# Fitting a minibinder to a Lichenihabitans response regulator

The chemical problem at this site is that acidic side chains sit right among leucines, isoleucines, methionines and prolines. A binder has to cover the greasy surface without stranding the carboxylates beside it. The target is a response regulator from Lichenihabitans, possibly just one domain of it, and the binder is a 67-residue helical miniprotein.

Target: MQRSILVVEDEPLIRMDIVSMLEDAGLLVVDFDNAEDALDFIQPNVGSIGGIFTDVNVRGVMTGIELASQIMRIAPRMTILMTSGGYIARPDNLPITTGFVVKPWLPLEVIAAMRIAANDPDSAAAAHDLMTLKSL

Starting binder: MRSFLNFSREEFDRAAEEAEPVLRALSSYMRKMRRLLEEILADPDAELSEESRAYARERLRQLRALR

Here is the predicted structure of the unmutated complex.
């Protein structure tokens, strides 16, 4: 059973680009413009979610970093890939098991990581290693 | 920077092989998104934040370079 990929991005154009890319790659996508709604969706659906692609700096009460921390507690096998336009390199304050790509990332990097996350429930480490191998 | 040199070559090769089918699907996305971004960036009435406009310009540059 293919698991869903979640997308958290508050900029509508950027969110649309991500969703279009992942859906064209055959993934089941659920998108959100804030971290709180994403967390609310994750809690009752942990078994059906393979990974999440989230902005580090999503606007709102909860940041993407706080969301990643919460996910690691409730769904430690979920693949977490984080992104930001405000950094040249991986920020020091990101949880160590998360992946990171700088905006605008290369489509192949994100698609490959998210396809692994959607199709292999124990693949978080492999997806993380692939994404960090390509980090700028 | 050598932060992740401890992962296995087999893990990397497997991940790369899983990416190949995705490369074939990218042409549809690239064609659609290139056209859309060209239209949005040319539209003076488009409601784009500065972040989205900068993102769109760089994404379009990437899409045009990939052919």
């Amino acid at each position: 059973m293919q698991r869903s990929i979640l997308v958290v991005e508050d900029e509508p154009l950027i969110r649309m680009d991500i969703v279009s890319m992942l859906e064209d790659a055959g993934l089941l996508v659920v998108d959100f413009d804030n971290a709180e709604d994403a967390l609310d969706f994750i809690q009752p659906n942990v078994g059906s979610i393979g990974g999440i692609f989230t902005d580090v700096n999503v606007r709102g009460v909860m940041t993407g970093i706080e969301l990643a921390s919460q996910i690691m507690r409730i769904a430690p096998r979920m693949t977490i890939l984080m992104t930001s336009g405000g950094y040249i390199a991986r920020p020091d304050n990101l949880p160590i098991t998360t992946g990171f790509v700088v905006k605008p990332w290369l489509p192949l990097e994100v698609i490959a990581a998210m396809r692994i996350a959607a199709n292999d429930p124990d693949s978080a480490a492999a997806a993380h290693d692939l994404m960090t191998l390509k980090s700028l | 920077m050598r932060s992740f040199l401890n992962f296995s070559r087999e893990e990397f090769d497997r991940a790369a092989e899983e990416a190949e089918p995705v490369l074939r699907a990218l042409s549809s996305y690239m064609r659609k998104m290139r056209r859309l971004l060209e239209e949005i960036l040319a539209d003076p009435d488009a409601e784009l934040s500065e972040e989205s406009r900068a993102y769109a310009r760089e994404r379009l540059r990437q899409l045009r370079a990939l052919r």

Every structure and effect here is computed by comparing predicted interfaces, and none is measured. Each mutant is built on the baseline, meaning the best design so far, and judged against it.

## R59K and Q62E

Introduced into this binder, R59K and Q62E are a predicted setback for binding. Binder Arg59 forms a salt bridge with target Asp17, packs against Trp105 and hydrogen-bonds to its backbone. Lysine keeps only the salt bridge, and Glu62 loses glutamine's hydrogen bond to the backbone of target Pro104. Conserving the charge apparently cannot cover these losses.

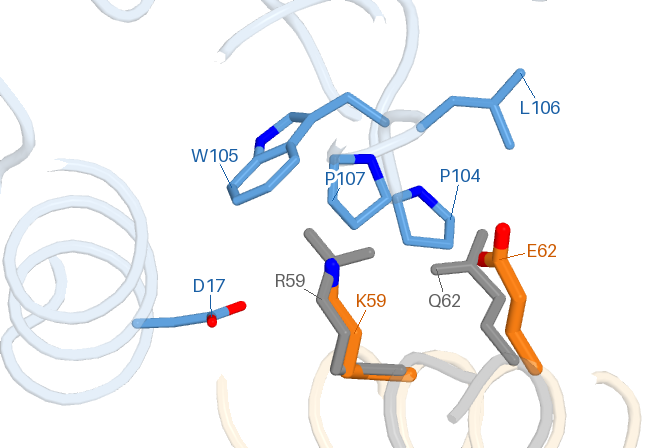
R59K and Q62E near target Asp17, Pro104 and Trp105, with old side chains gray, new ones orange and target residues blue. These views use one predicted model apiece and draw its polar contacts as dashes; the discussion ignores those that don't recur across predictions.

## Y29W and E58D

With Y29W and E58D installed, the binder is predicted to perform about the same. Trp29 gives up tyrosine's hydrogen bonds to target Asp17 and Asp24, but makes one to Ser20 and still covers Met21 and Asp24, which may compensate. Asp58 rests on target Pro104 as glutamate does. The baseline stays.

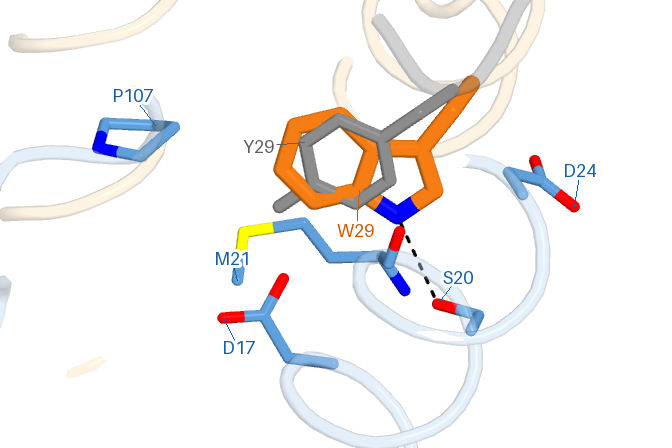
Y29W beside target Asp17, Ser20, Met21 and Asp24.

## F4R and R59Q

If the binder takes on F4R and R59Q, its engagement with the target will likely be impaired. Neither residue at binder position 4 makes steady contact. Gln59 hydrogen-bonds to target Asp17, but the salt bridge and Trp105 contacts go, and the pose shifts. Losing arginine is again the likely cost.

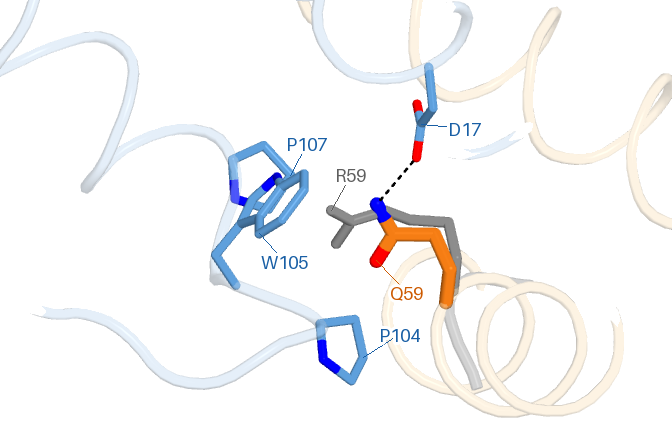
R59Q with target Asp17, Pro104 and Trp105.

## F12R and L36H

F12R plus L36H against the baseline is a predicted tie, so neither is kept. Binder position 12 has no steady contact before or after, and His36 lies against target Met16 as leucine does. Although the pose shifts, a polar ring seems able to supply that packing.

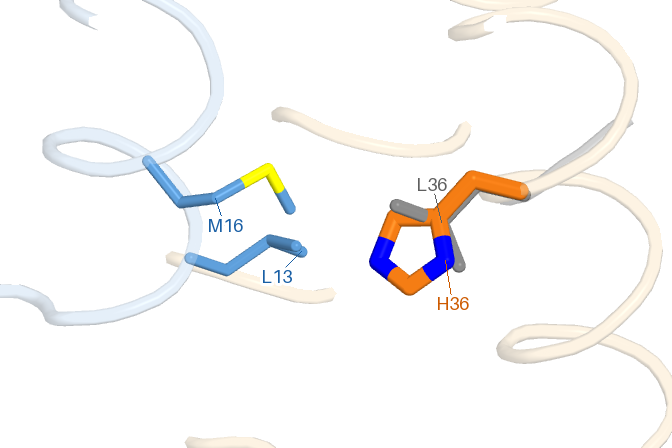
L36H next to target Leu13 and Met16.

## Y29V and S49Y

With Y29V and S49Y, predicted affinity falls far below the baseline. The mutant has no reliable pose, so only the old contacts offer clues. Valine is probably too short to span target Asp17 through Asp24 as Tyr29 does, and a bulky ring replaces the binder serine that hydrogen-bonds to target Glu11.

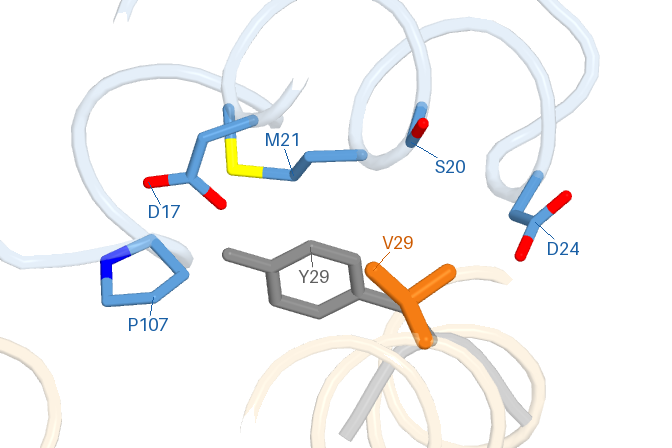
Y29V with target Asp17, Ser20, Met21 and Asp24.

## P21M, K32R and S52K

The interface after P21M, K32R and S52K is predicted to be less stable. Binder Met21 makes no steady contact, and Arg32 preserves the salt bridge to target Asp24. Lys52 trades serine's hydrogen bond to target Glu11 for a salt bridge, but stops packing on Leu13. The pose shifts and binder Ser49 also releases Glu11, suggesting that the longer side chain fits poorly.

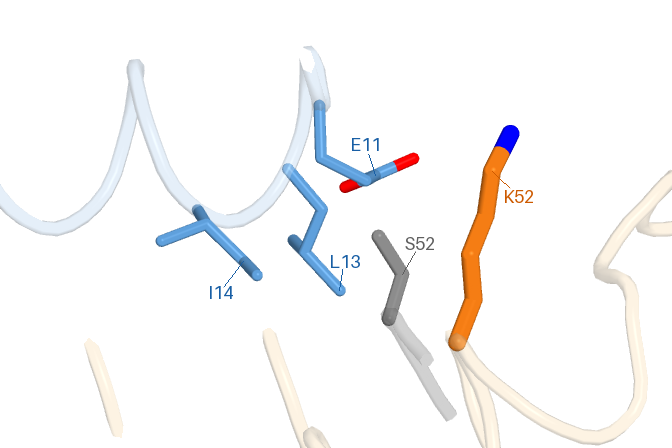
S52K beside target Glu11, Leu13 and Ile14.

## F4G, L48W and S49P

F4G, L48W and S49P together are expected to weaken binding. Binder position 4 remains without a steady partner, and Trp48 takes over leucine's contact with target Leu13. Pro49 has no hydroxyl to offer target Glu11, a plausible cost, though the pose also moves.

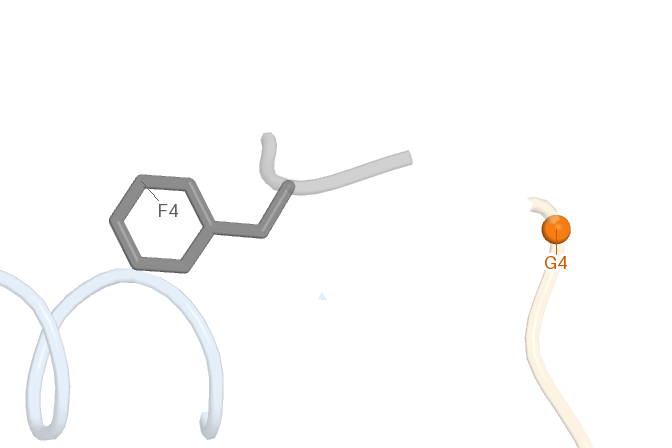
F4G, with the old binder laid onto the new pose and no target residue close enough to draw.

## A15M, V22Y and Y55F

Carrying A15M, V22Y and Y55F, the binder is modelled as equivalent, and the baseline stands. In a shifted pose, Met15 reaches target Leu130, and Tyr22 adds Ala25 to valine's contacts with Ile111 and Arg115. Phe55 still covers target Ile14 and Asp17 but loses the Asp17 hydrogen bond and Pro104 contact. Gains and losses may cancel.

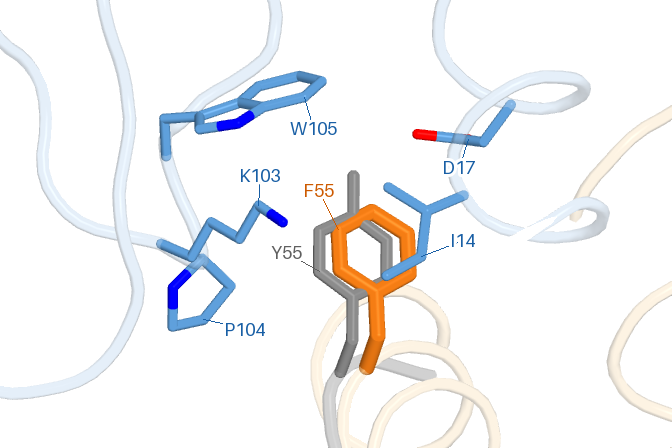
Y55F near target Ile14, Asp17 and Pro104.

## L26M and E58V

Once the binder takes on L26M and E58V, its engagement is predicted to be enhanced. Leu26 rests on target Pro107, whereas Met26, in a shifted pose, settles among Met21, Asp24, Ala25 and Ile111. A longer, flexible side chain plausibly suits this mostly nonpolar patch. Val58 keeps the contact with target Pro104 without bringing a charge. Either mutation could be responsible, and both enter the baseline.

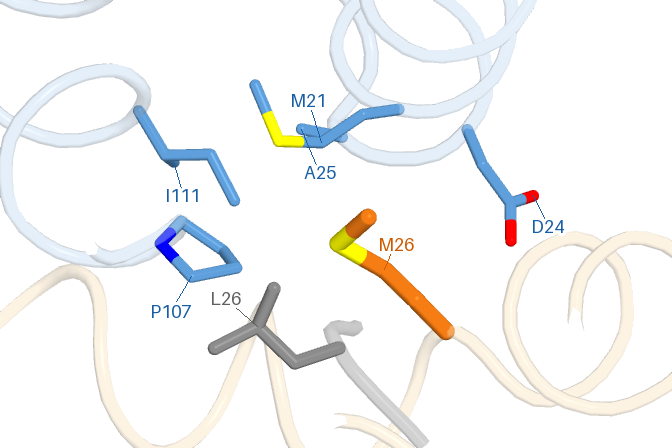
L26M among target Met21, Asp24, Ala25, Pro107 and Ile111.

## Y55M and V58N

Comparing Y55M plus V58N with the new baseline, the predicted advantage goes to the baseline. Binder Tyr55 now lies against target Ile14, Asp17 and Trp105. Methionine picks up Leu13 but loses Trp105 and the Asp17 hydrogen bond, while Asn58 still meets Pro104. A flat ring may fill position 55 better than a flexible chain.

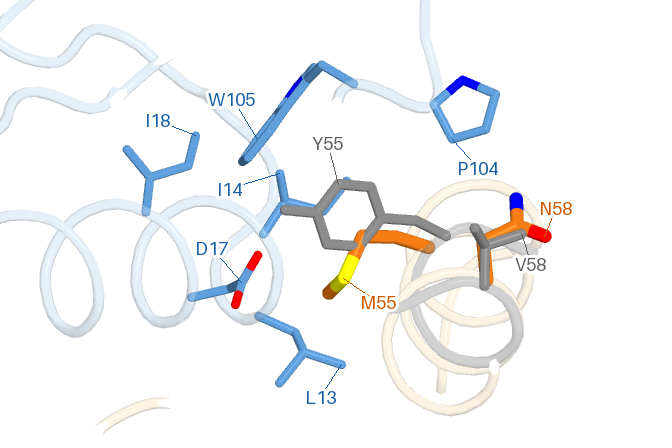
Y55M and V58N with target Leu13, Ile14, Asp17, Pro104 and Trp105.

## Y29F and L36Q

Y29F and L36Q leave the computed affinity greatly diminished. Phe29 retains packing on target Ser20 and Asp24 but loses Asp17, Met21 and its hydrogen bonds, while Gln36 comes away from Met16. Since Trp29 is tolerated without the Asp17 bond, I would suspect the combined loss of polar anchoring and packing along the binder's second helix.

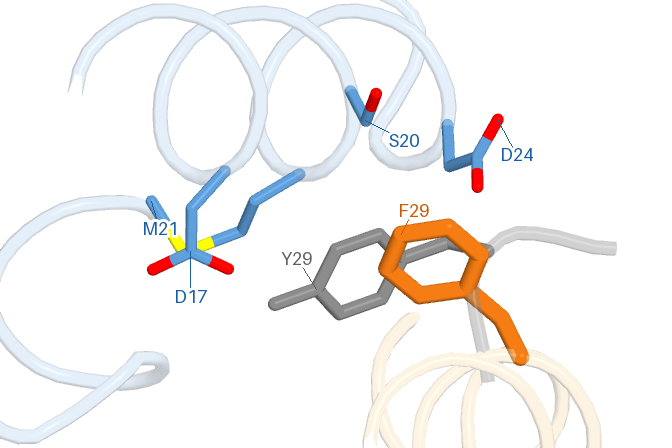
Y29F facing target Asp17, Ser20, Met21 and Asp24.

## F7M, F12H and Y55K

After F7M, F12H and Y55K, the modelled interface is far less stable, and no dependable pose emerges. In the baseline, binder Phe7 packs against target Thr79, Ala113 and Ile116, while Phe12 only grazes the surface. Lysine at 55 might look attractive beside target Asp17, but it would also put a charge against Ile14 and Trp105. The blame cannot be divided among the three.

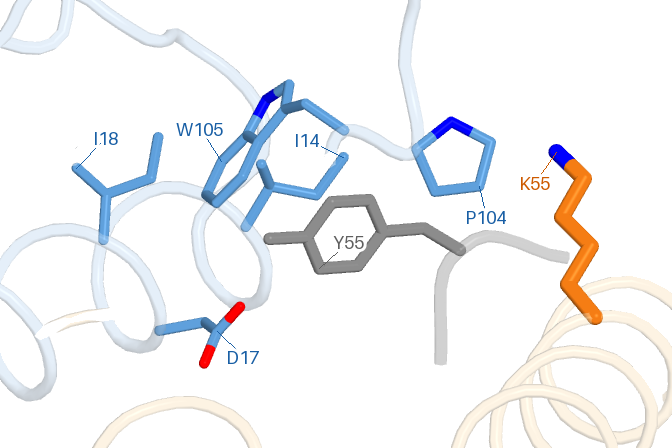
Y55K laid onto the earlier design's pose, near target Ile14, Asp17 and Trp105.

## F4Y and E51Q

F4Y and E51Q are a neutral change for predicted binding and are not kept. Tyr4 finds target Arg90 and Ile96, where phenylalanine only brushes Gly99 and Phe100. Gln51 relieves the like-charge crowding with target Glu9, Glu11 and Asp55, but reduces the Lys103 salt bridge to a hydrogen bond, possibly an even trade.

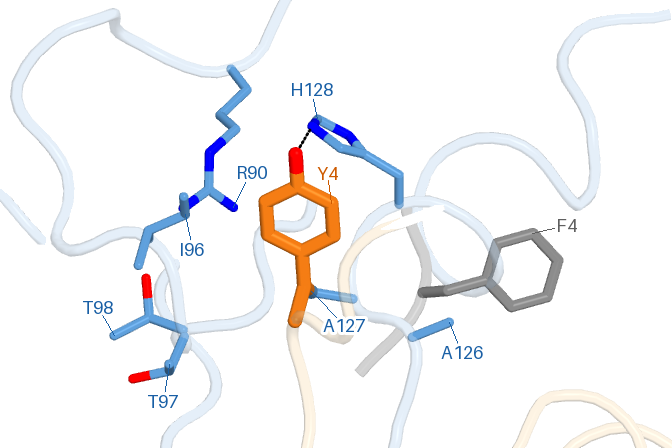
F4Y near target Arg90 and Ile96, with the old binder laid onto the new pose.

## R2A, L5I and S28D

With R2A, L5I and S28D installed, the binder should bind about as well as the baseline, which stays. Ala2 skims target Phe100, where arginine has no steady contact, and binder Ser3 gains a backbone hydrogen bond to it. Ile5 exchanges target Leu81 and Ala113 for Thr97. Asp28 puts a negative charge near target Asp24, perhaps offsetting any gain.

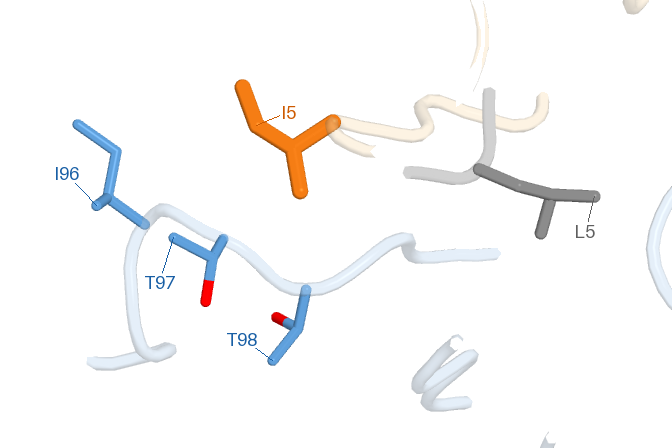
L5I near target Ile96, Thr97 and Thr98, with the old binder laid onto the new pose.

## L5A and A16L

Given L5A and A16L, the binder's engagement will likely be enhanced. Binder Ala16 hardly reaches target Leu108 and Ala112, whereas leucine packs against both. Ala5 gives up packing on target Leu81 and Ala113, while binder Ser3 gains hydrogen bonds to Arg90 and the Phe100 backbone. Plausibly, one mutation fills a hydrophobic gap and the other lets the tail settle. Both join the baseline.

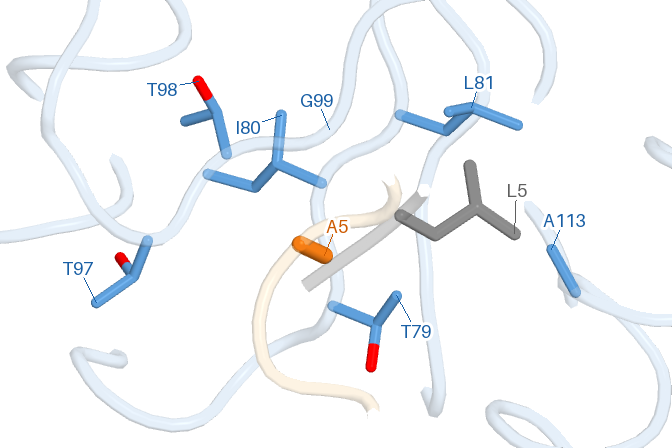
L5A near target Thr79, Leu81, Thr97 and Ala113.

## L16G, S49T and Y55F

Set against L16G, S49T and Y55F, the baseline has the predicted advantage. Gly16 abandons target Leu108 and Ala112, and glycine also tends to destabilize helices. Thr49 keeps the hydrogen bond to target Glu11, while Phe55 loses the Asp17 bond and Trp105 contact. The pose shifts and the binder's tail loosens. Since Y55F also appears in an earlier tie, Gly16 is the stronger suspect.

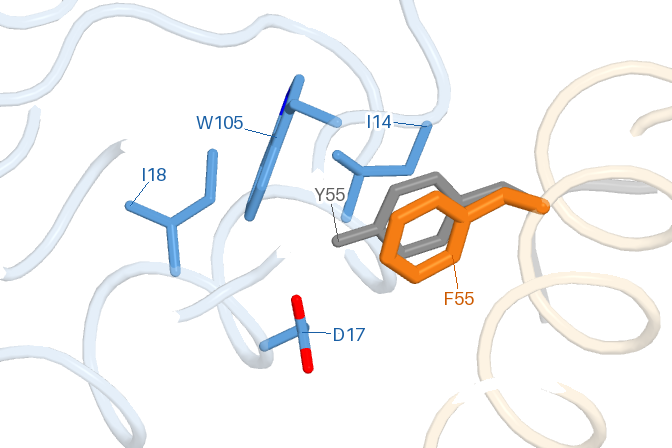
Y55F beside target Ile14, Asp17 and Trp105.

## R2E, M30L and Y55F

R2E, M30L and Y55F improve predicted affinity, and all three are carried forward. In this baseline, binder Arg2 forms a salt bridge with target Glu109. Glu2 instead packs on Phe100 and pairs with its backbone. Position 30 makes no steady contact either way. Phe55 drops the hydrogen bond to target Asp17 but keeps its packing on Ile14, Asp17 and Trp105. The tail's new seating may explain the gain, though nothing isolates it.

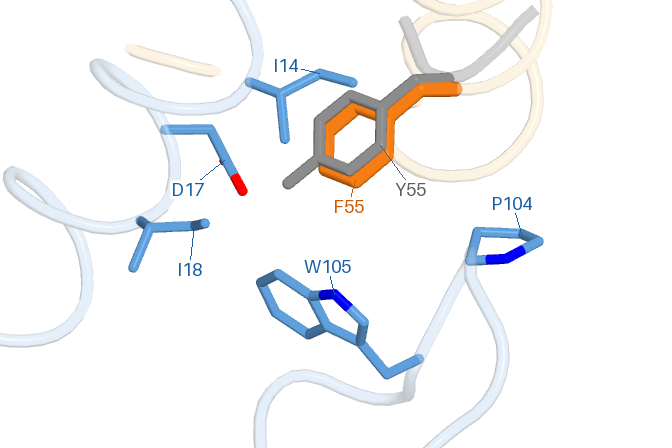
Y55F with target Ile14, Asp17, Pro104 and Trp105.

## E2R, R9P and M26P

The interface after E2R, R9P and M26P is expected to be much less stable. Arg2 loses the pairing with target Phe100, and Pro26 vacates the patch formed by Met21, Asp24, Ala25 and Ile111. Binder position 9 makes no steady contact, but proline could disturb its helix. New hydrogen bonds from binder Ser27 and Ser28 to target Asp24 apparently cannot compensate.

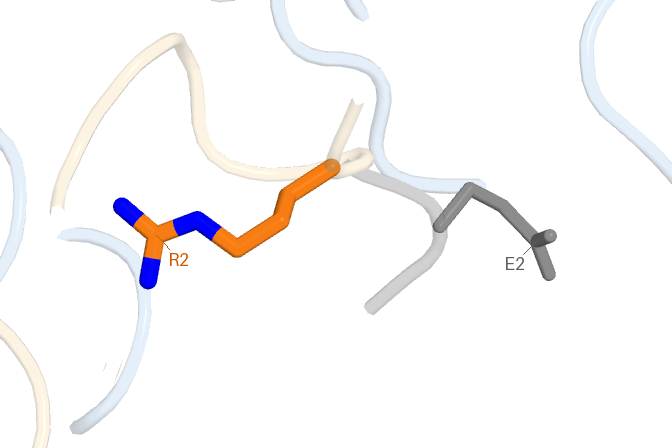
E2R, with the old binder laid onto the new pose and no target residue near enough to show.

## The resulting design

The best design carries R2E, L5A, A16L, L26M, M30L, Y55F and E58V. It is predicted to bind far better than the start, with a confidently modelled interface.

Final binder: MESFANFSREEFDRALEEAEPVLRAMSSYLRKMRRLLEEILADPDAELSEESRAFARVRLRQLRALR

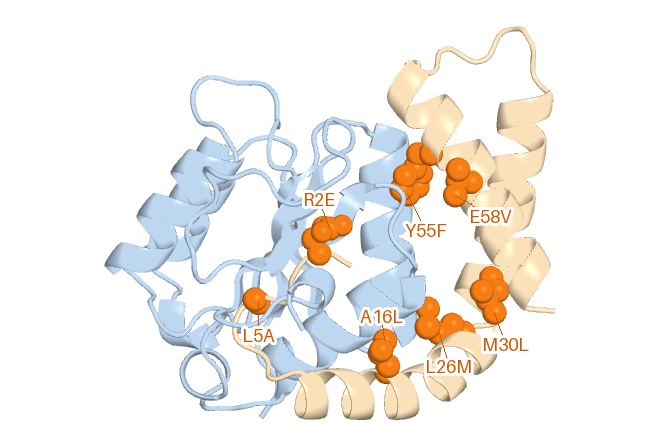
The whole final complex, with the target pale blue, the binder pale orange and side chains that differ from the start as orange spheres.

## What this target wants

The predictions favor broad hydrophobic coverage with well-placed polar anchors, though every mutant combines changes, so single-position preferences are inferences.

Around target Asp17, they favor binder Arg59, which joins a salt bridge to contacts with Trp105, and a large ring with a hydrogen-bond donor at 29, either tyrosine or tryptophan. Position 55 suits an aromatic ring over target Ile14 and Trp105, with the hydroxyl optional. Small hydroxyl side chains at binder positions 49 and 52 suit target Glu11.

For the nonpolar surface, they favor binder Met26 between target Met21 and Ile111, Leu16 against Leu108 and Ala112, and Phe7 against Ala113 and Ile116. Binder position 36 should reach target Met16, and Val58 sits well on Pro104. The favored tail, with Glu2, Ser3 and Ala5, pairs its backbone with target Phe100.

The changes to avoid are those found in mutants with weaker predicted binding: replacing Arg59, shrinking Tyr29 or removing its donor, losing the ring at 55, putting glycine at 16 or proline at 26, and adding bulk at 49 or 52.